The surface covered by this binder is a largely helical patch on an ArsR family transcriptional regulator from Halobellus. It brings together residues from near both ends of the chain, with leucines and aromatic rings set among polar and acidic side chains.

The target sequence: MNERLSVSSFDEQLTAISNLERRRLLLALLNATRNGGLPLDAGAIESDIDERRRRIQLTHVHLPKLVSGGYVDQPRKGSPDRQRLLVTDGPRFDEIRPLLELLEANRGLLPEDWK

The starting design, a 69-residue minibinder: MSKRMKEIIAYLKLLYQEAKNAKELKKLVEKGMGGKAKKQKLYDIKIITKVIKNSIKVAKKEKKEEAAS

Every structure and outcome here reflects a prediction model's view of the interface, and none is a laboratory result. Each step changed the template, meaning the best design so far. The first template was the starting design, which could not be placed on the target with confidence.

Step 1 made L14Q+I45S, and the verdict was a binder predicted to be impaired. Hydrophobic side chains in the binder's first and second helices became polar ones, which generally gain less from burial. Neither design had a reliable pose, so no contact could explain the decline, and the starting design was kept.

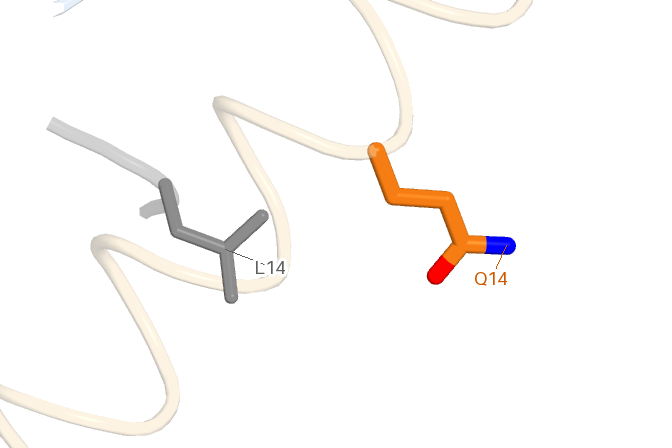
L14Q, with no target residue near enough to draw; close-ups show old side chains in gray, new ones in orange and target residues in blue. Dashes in these pictures mark polar contacts in a single prediction; the discussion ignores those that don't recur across predictions.

Step 2, A19K+I47W+S55V, was flagged for a predicted loss of affinity. It added a charge to the first helix, and a bulky ring and a branched side chain to the second. The placement remained uncertain, leaving the cause unknown, and the changes were dropped.

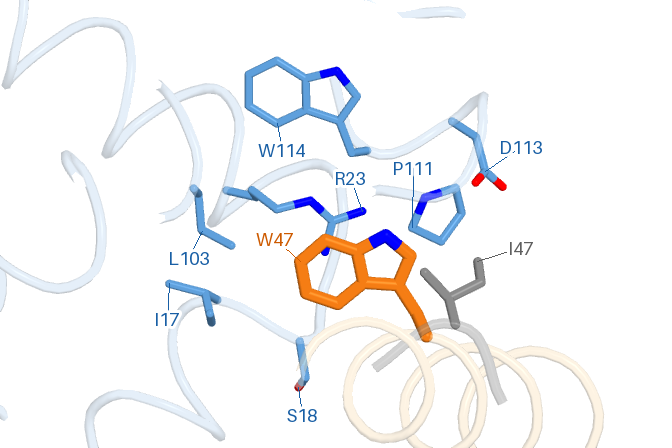
I47W, with target residues including Ile17, Pro111, Asp113 and Trp114.

In step 3, I45L was predicted to stabilize the complex. A definite pose emerged, with the binder's Leu45, in the second helix, resting against the target's Leu14. Leucine has the same atoms as isoleucine but branches farther from the backbone and suits a helix better, so either its shape or its helical preference may have helped. This variant became the template.

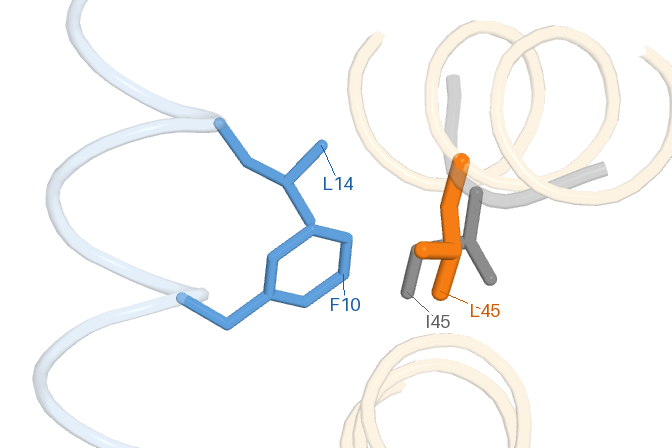
I45L, with the target's Phe10 and Leu14.

When step 4 introduced L14Y, predicted binding held about steady. The binder's Leu14, in the first helix, had touched Leu5 in a target loop, whereas tyrosine found no consistent partner. That contact seemed dispensable, but with nothing gained the template kept leucine.

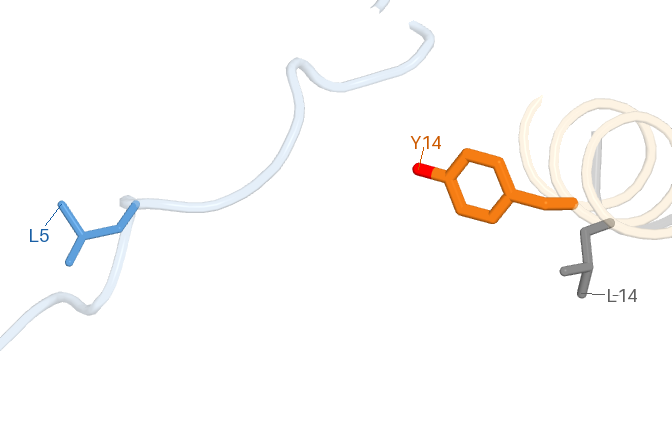
L14Y, with the target's Leu5.

The N54D variant of step 5 showed poorer predicted binding. In the second helix, the binder's Asn54 had hydrogen-bonded to the target's Asn106 and lain against its Leu109; with aspartate, the pose became uncertain. Aspartate is nearly the same shape, but it cannot donate a hydrogen bond and brings a charge beside a leucine. Either could explain the loss, and Asn54 stayed.

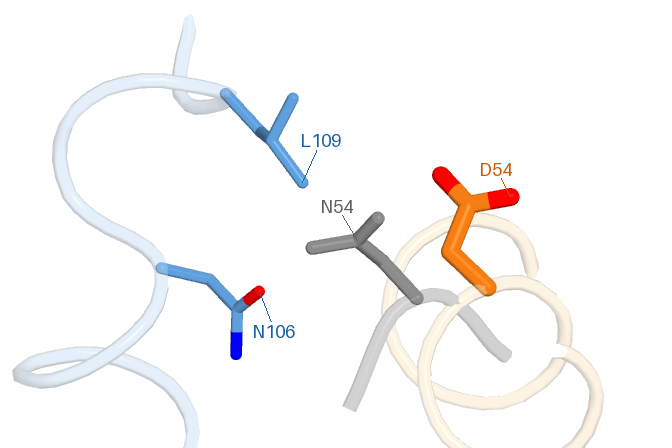
N54D, with the target's Asn106 and Leu109.

Carrying I48R in step 6, the binder was predicted to interact far more weakly than the template. Its Ile48, in the second helix, had nestled among the target's Phe10, Leu14, Ile17, Leu99 and Trp114. Arginine left no dependable pose, probably because a long, charged side chain is costly to bury in such a hydrophobic cluster. The change was rejected.

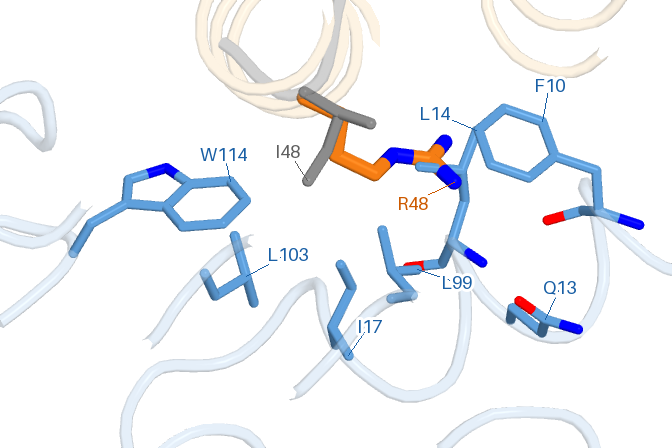
I48R laid onto the template's pose, with target residues including Phe10, Leu14, Ile17, Leu99 and Trp114.

Step 7 tried E18R+Y43W, which was judged an impaired binder in the prediction. The binder's Glu18, in the first helix, had leaned on the target's Phe10, while its Tyr43, in the second, had touched and hydrogen-bonded to the target's Asp113. The variant could not be placed reliably. Reversing the charge near Phe10 or losing the hydroxyl near Asp113 could have been responsible, and neither change was kept.

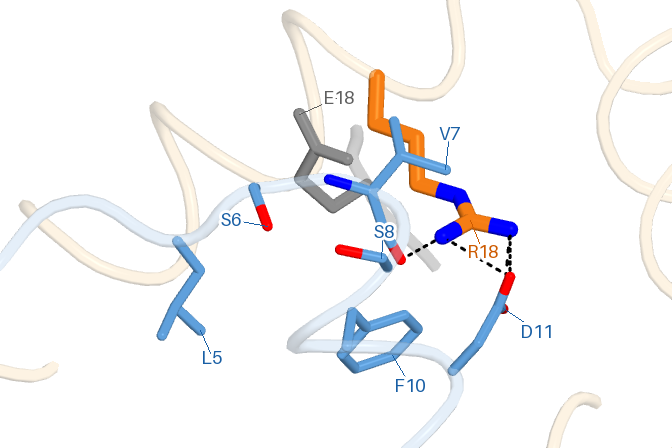
E18R, with target residues including Leu5, Val7, Phe10 and Asp11.

For A22G+K41E, in step 8, the forecast was lower affinity. The binder's Lys41, in the second helix, had formed a salt bridge with the target's Asp11, which glutamate would be expected to repel. Its Ala22 had no regular target contact, but glycine could have loosened the first helix. The pose became uncertain, the two effects could not be separated, and the template stood.

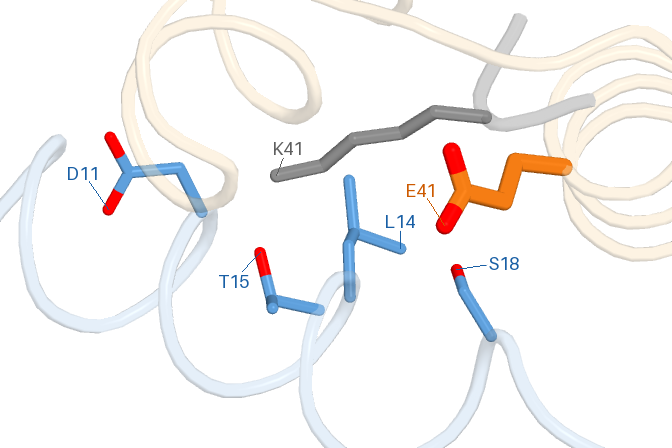
K41E, with the target's Asp11, Leu14, Thr15 and Ser18.

In step 9, K41Y+Y43F+I48V was computed to destabilize the complex severely. Along the second helix, it removed the charge that paired with the target's Asp11, deleted the hydroxyl that bonded to its Asp113, and shortened the side chain in its hydrophobic cluster. No trustworthy pose remained. Each change was conceivably harmful, so none could take the blame alone, and all were discarded.

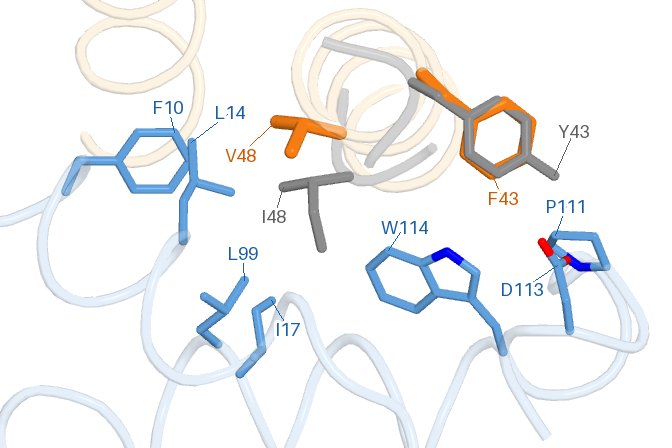
I48V and Y43F laid onto the template's pose, with target residues including Phe10, Leu14, Asp113 and Trp114.

Introducing L45A+I47L+I48G in step 10 gave much looser predicted binding. The binder's Leu45 had met the target's Leu14, its Ile47 had covered the target's Pro111 and Trp114, and its Ile48 had filled the cluster. Alanine and glycine stripped away much of this hydrophobic face, which plausibly explains why the pose was no longer secure. The effect of the milder I47L could not be read separately, and the template was retained.

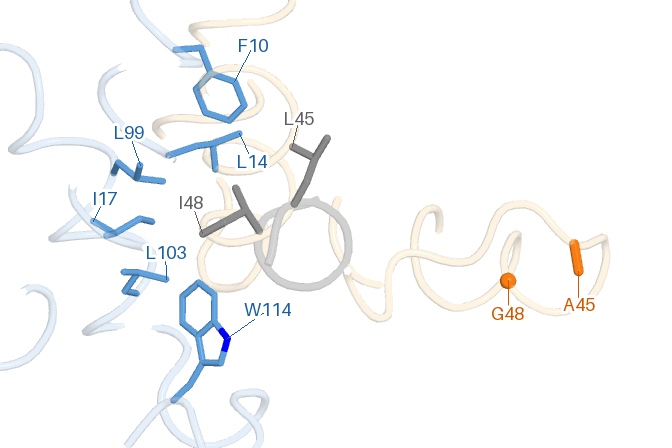
I48G and L45A laid onto the template's pose, with target residues including Phe10, Leu14, Ile17 and Trp114.

The L45V variant of step 11 showed poorer binding in the model. Where the binder's leucine had reached the target's Leu14, valine gave no settled placement. It is shorter and, like the original isoleucine, branches next to the backbone, suggesting that hydrophobicity alone was not enough in this template. Leucine stayed.

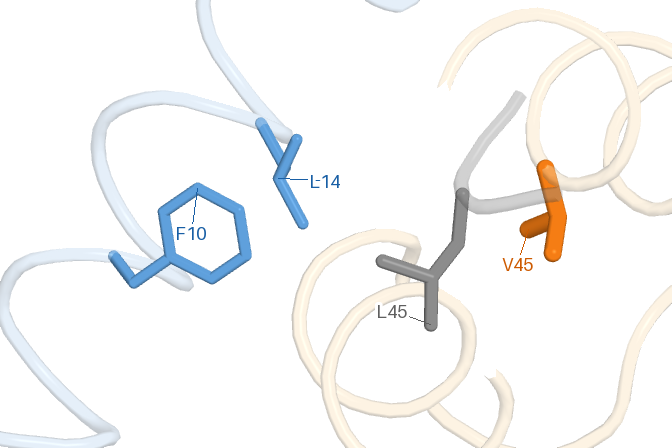
L45V, with the target's Phe10 and Leu14.

With L45W in step 12, the modelled interaction was weaker than the template's. Leucine's contact with the target's Leu14 again gave way to an uncertain pose. Tryptophan offers ample hydrophobic surface, but its broad, rigid ring may have fitted this spot poorly, and it was not adopted.

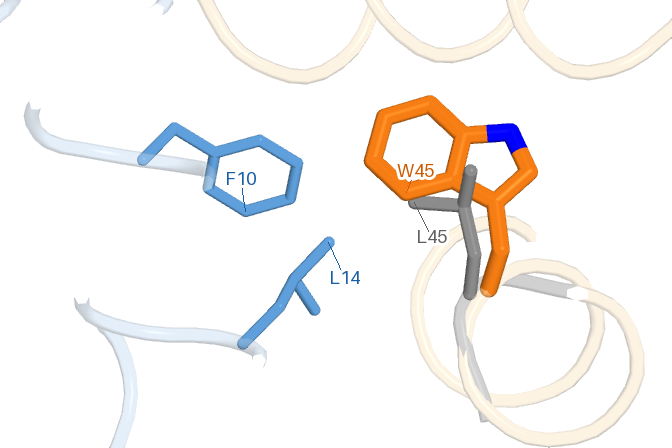
L45W, with the target's Phe10 and Leu14.

Step 13 made L45G, and the predicted verdict was a greatly impaired binder. Glycine left nothing to meet the target's Leu14, and no reliable pose was found. The drop exceeded those for valine and tryptophan, perhaps because glycine both removes the side chain and weakens a helix. The template again kept leucine.

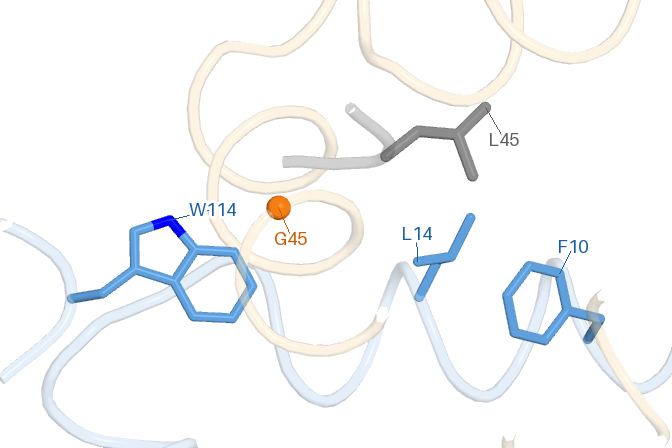
L45G laid onto the template's pose, with the target's Phe10, Leu14 and Trp114.

Step 14, L14K+E18K, raised a flag for a predicted affinity loss. Both lysines replaced first-helix residues that had touched hydrophobic target side chains, Leu5 and Phe10 respectively, and the placement became doubtful. As in step 7, a positive charge at binder position 18 accompanied a decline, though it was never tested alone. The pair was set aside.

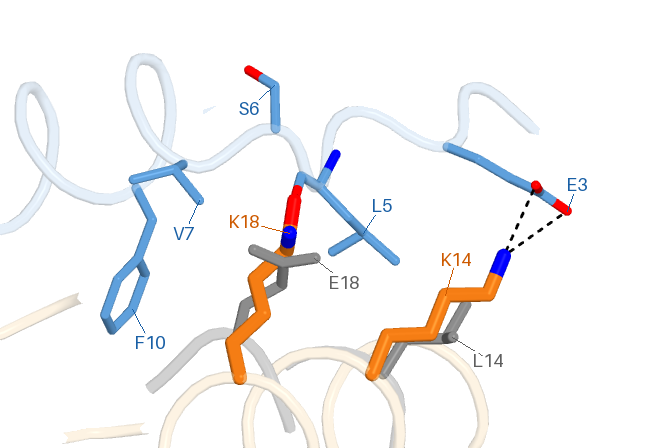
E18K and L14K, with target residues including Leu5, Val7 and Phe10.

In step 15, K3E+E18Y+Y43R was predicted to stabilize the complex greatly. Where the binder's Glu18 had touched only the target's Phe10, Tyr18 lay against Leu5, Phe10, Pro98, Leu99 and Leu102, and hydrogen-bonded to Gln13 and the backbone of Leu99. The binder's Arg43 replaced tyrosine's hydrogen bond to the target's Asp113 with a salt bridge. Position 3, in the first helix, had no lasting contact before or after.

The pose also shifted. The binder's Leu14 gained the target's Pro98, and its Gln17 touched the target's Leu5 and bonded to that residue's backbone. Meanwhile the binder's Tyr11, Leu12 and Asp44 lost, respectively, contacts with the target's Pro98 and Leu102 and a hydrogen bond to its Trp114. A hydroxyl-tipped ring in a hydrophobic patch and a positive charge beside an aspartate both made chemical sense, but their shares of the gain were unknown. This variant became the template.

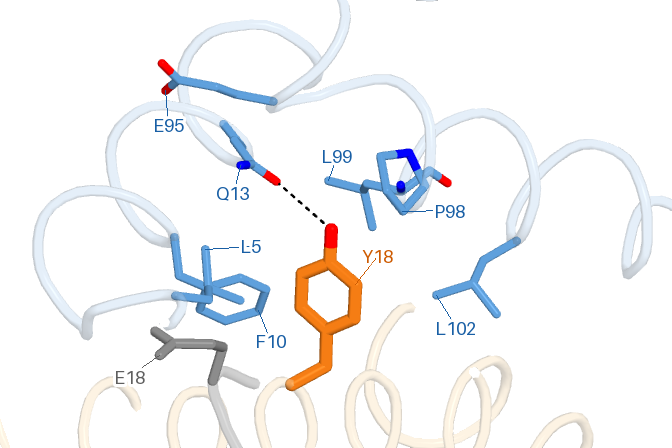
E18Y, with target residues including Phe10, Gln13, Pro98, Leu99 and Leu102.

When step 16 introduced Q17K+V51I+I56L, predicted binding became far looser. The binder's Lys17 kept neither glutamine's contact with the target's Leu5 nor its backbone hydrogen bond. In the second helix, Ile51 added the target's Leu103 to valine's contacts with Leu102 and Asn106, while position 56 stayed off the interface.

The binder shifted, bringing its Tyr11 onto the target's Leu5 and Pro98 and moving its Leu14 from Pro98 to Leu5. Its Tyr18 lost Pro98 and the bond to the Leu99 backbone. Unseating that tyrosine may have outweighed the new contacts, although the change responsible was not isolated. The template was kept.

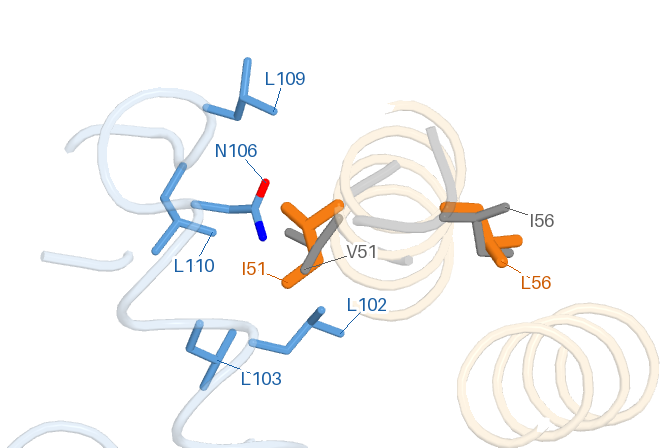
V51I and I56L, with target residues including Leu102, Leu103, Asn106 and Leu109.

The L25I+L45I variant of step 17 showed better predicted binding. In the first helix, Ile25 met the same target residues as leucine had, Val7, Phe10 and Asp11, while the binder's Ile45 only grazed the target's Leu14. The binder's Gln17 lost its bond to the target's Leu5 backbone, its Tyr18 lost Leu5, and its Ala22 lost Phe10. These contacts did not explain the gain. The variant became the template with the original isoleucine restored at position 45, so the advantage of leucine in step 3 apparently depended on the surrounding design.

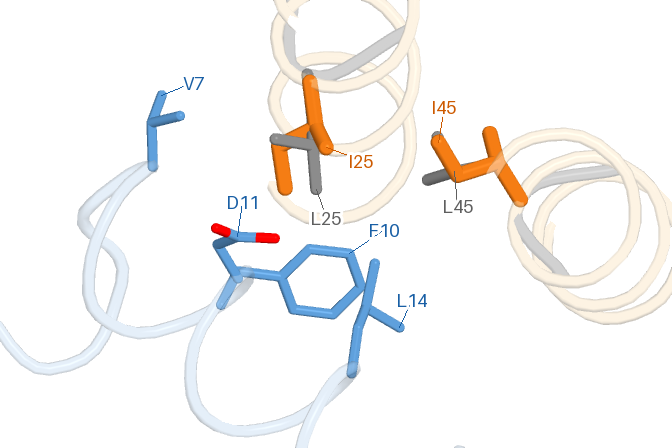
L25I and L45I, with the target's Val7, Phe10, Asp11 and Leu14.

Carrying Q17M+N21L+I45L in step 18, the binder formed a far weaker predicted interaction than the template and could no longer be placed with confidence. Its Gln17 and Ile45 had only brushed the target's Leu5 and Leu14. Its Asn21, in the first helix, had hydrogen-bonded to the backbone of the target's Leu5 and Ser6 while touching Val7 and Phe10. Leucine's side chain cannot make those bonds, so N21L was the likeliest cause, though it was not tested alone. The changes were rejected.

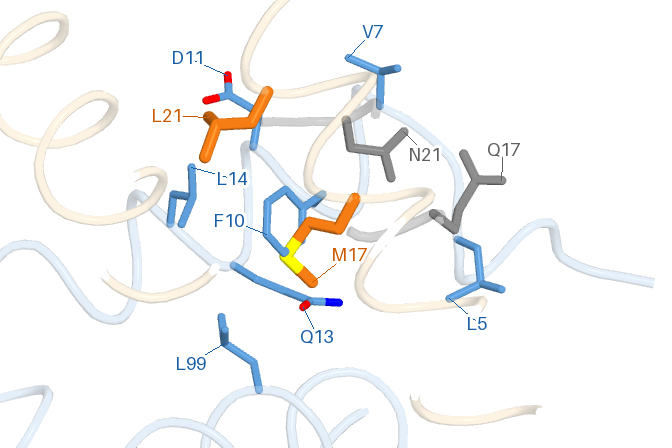
N21L and Q17M laid onto the template's pose, with target residues including Leu5, Val7 and Phe10.

The best design overall came from step 17. It differed from the start by K3E+E18Y+L25I+Y43R, had a confidently modelled interface, and was predicted to bind far better.

Its sequence: MSERMKEIIAYLKLLYQYAKNAKEIKKLVEKGMGGKAKKQKLRDIKIITKVIKNSIKVAKKEKKEEAAS

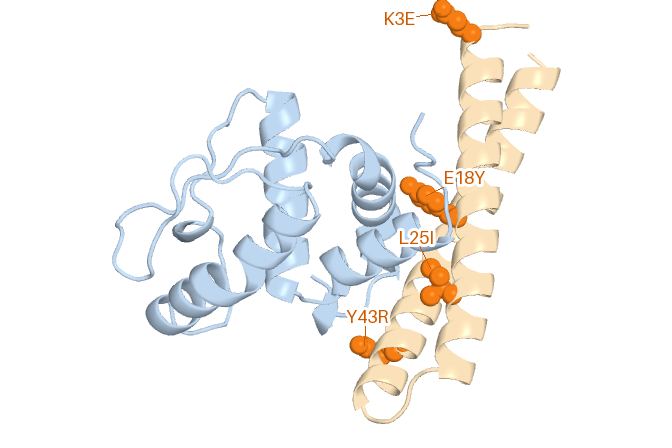
The final complex, with the target in pale blue, the binder in pale orange and side chains that differ from the start as orange spheres.

Against this target, the predictions favored a hydrophobic face spread over two helices. On the binder's second helix, Ile48 met the target's Leu14 and Trp114, Ile47 its Pro111 and Trp114, and Val51 its Leu102 and Asn106. On the first, Tyr18 supplied a ring for the target's Phe10, Pro98, Leu99 and Leu102 and a hydrogen bond to the Leu99 backbone, while Ile25 covered Val7 and Phe10. Binder position 45 did best with a medium-sized aliphatic side chain, leucine or isoleucine according to context.

Around that face, the predictions favored matched polar partners: the binder's Lys41 and Arg43 for the target's Asp11 and Asp113, Asn21 for the backbone of the target's Leu5 and Ser6, and Asn54 for its Asn106. Single changes argued against arginine at binder position 48, aspartate at 54, and glycine, valine or tryptophan at 45. Combined changes argued, less directly, against shrinking residue 48, placing a positive charge at 18, removing the one at 41, or giving up the amide at 21.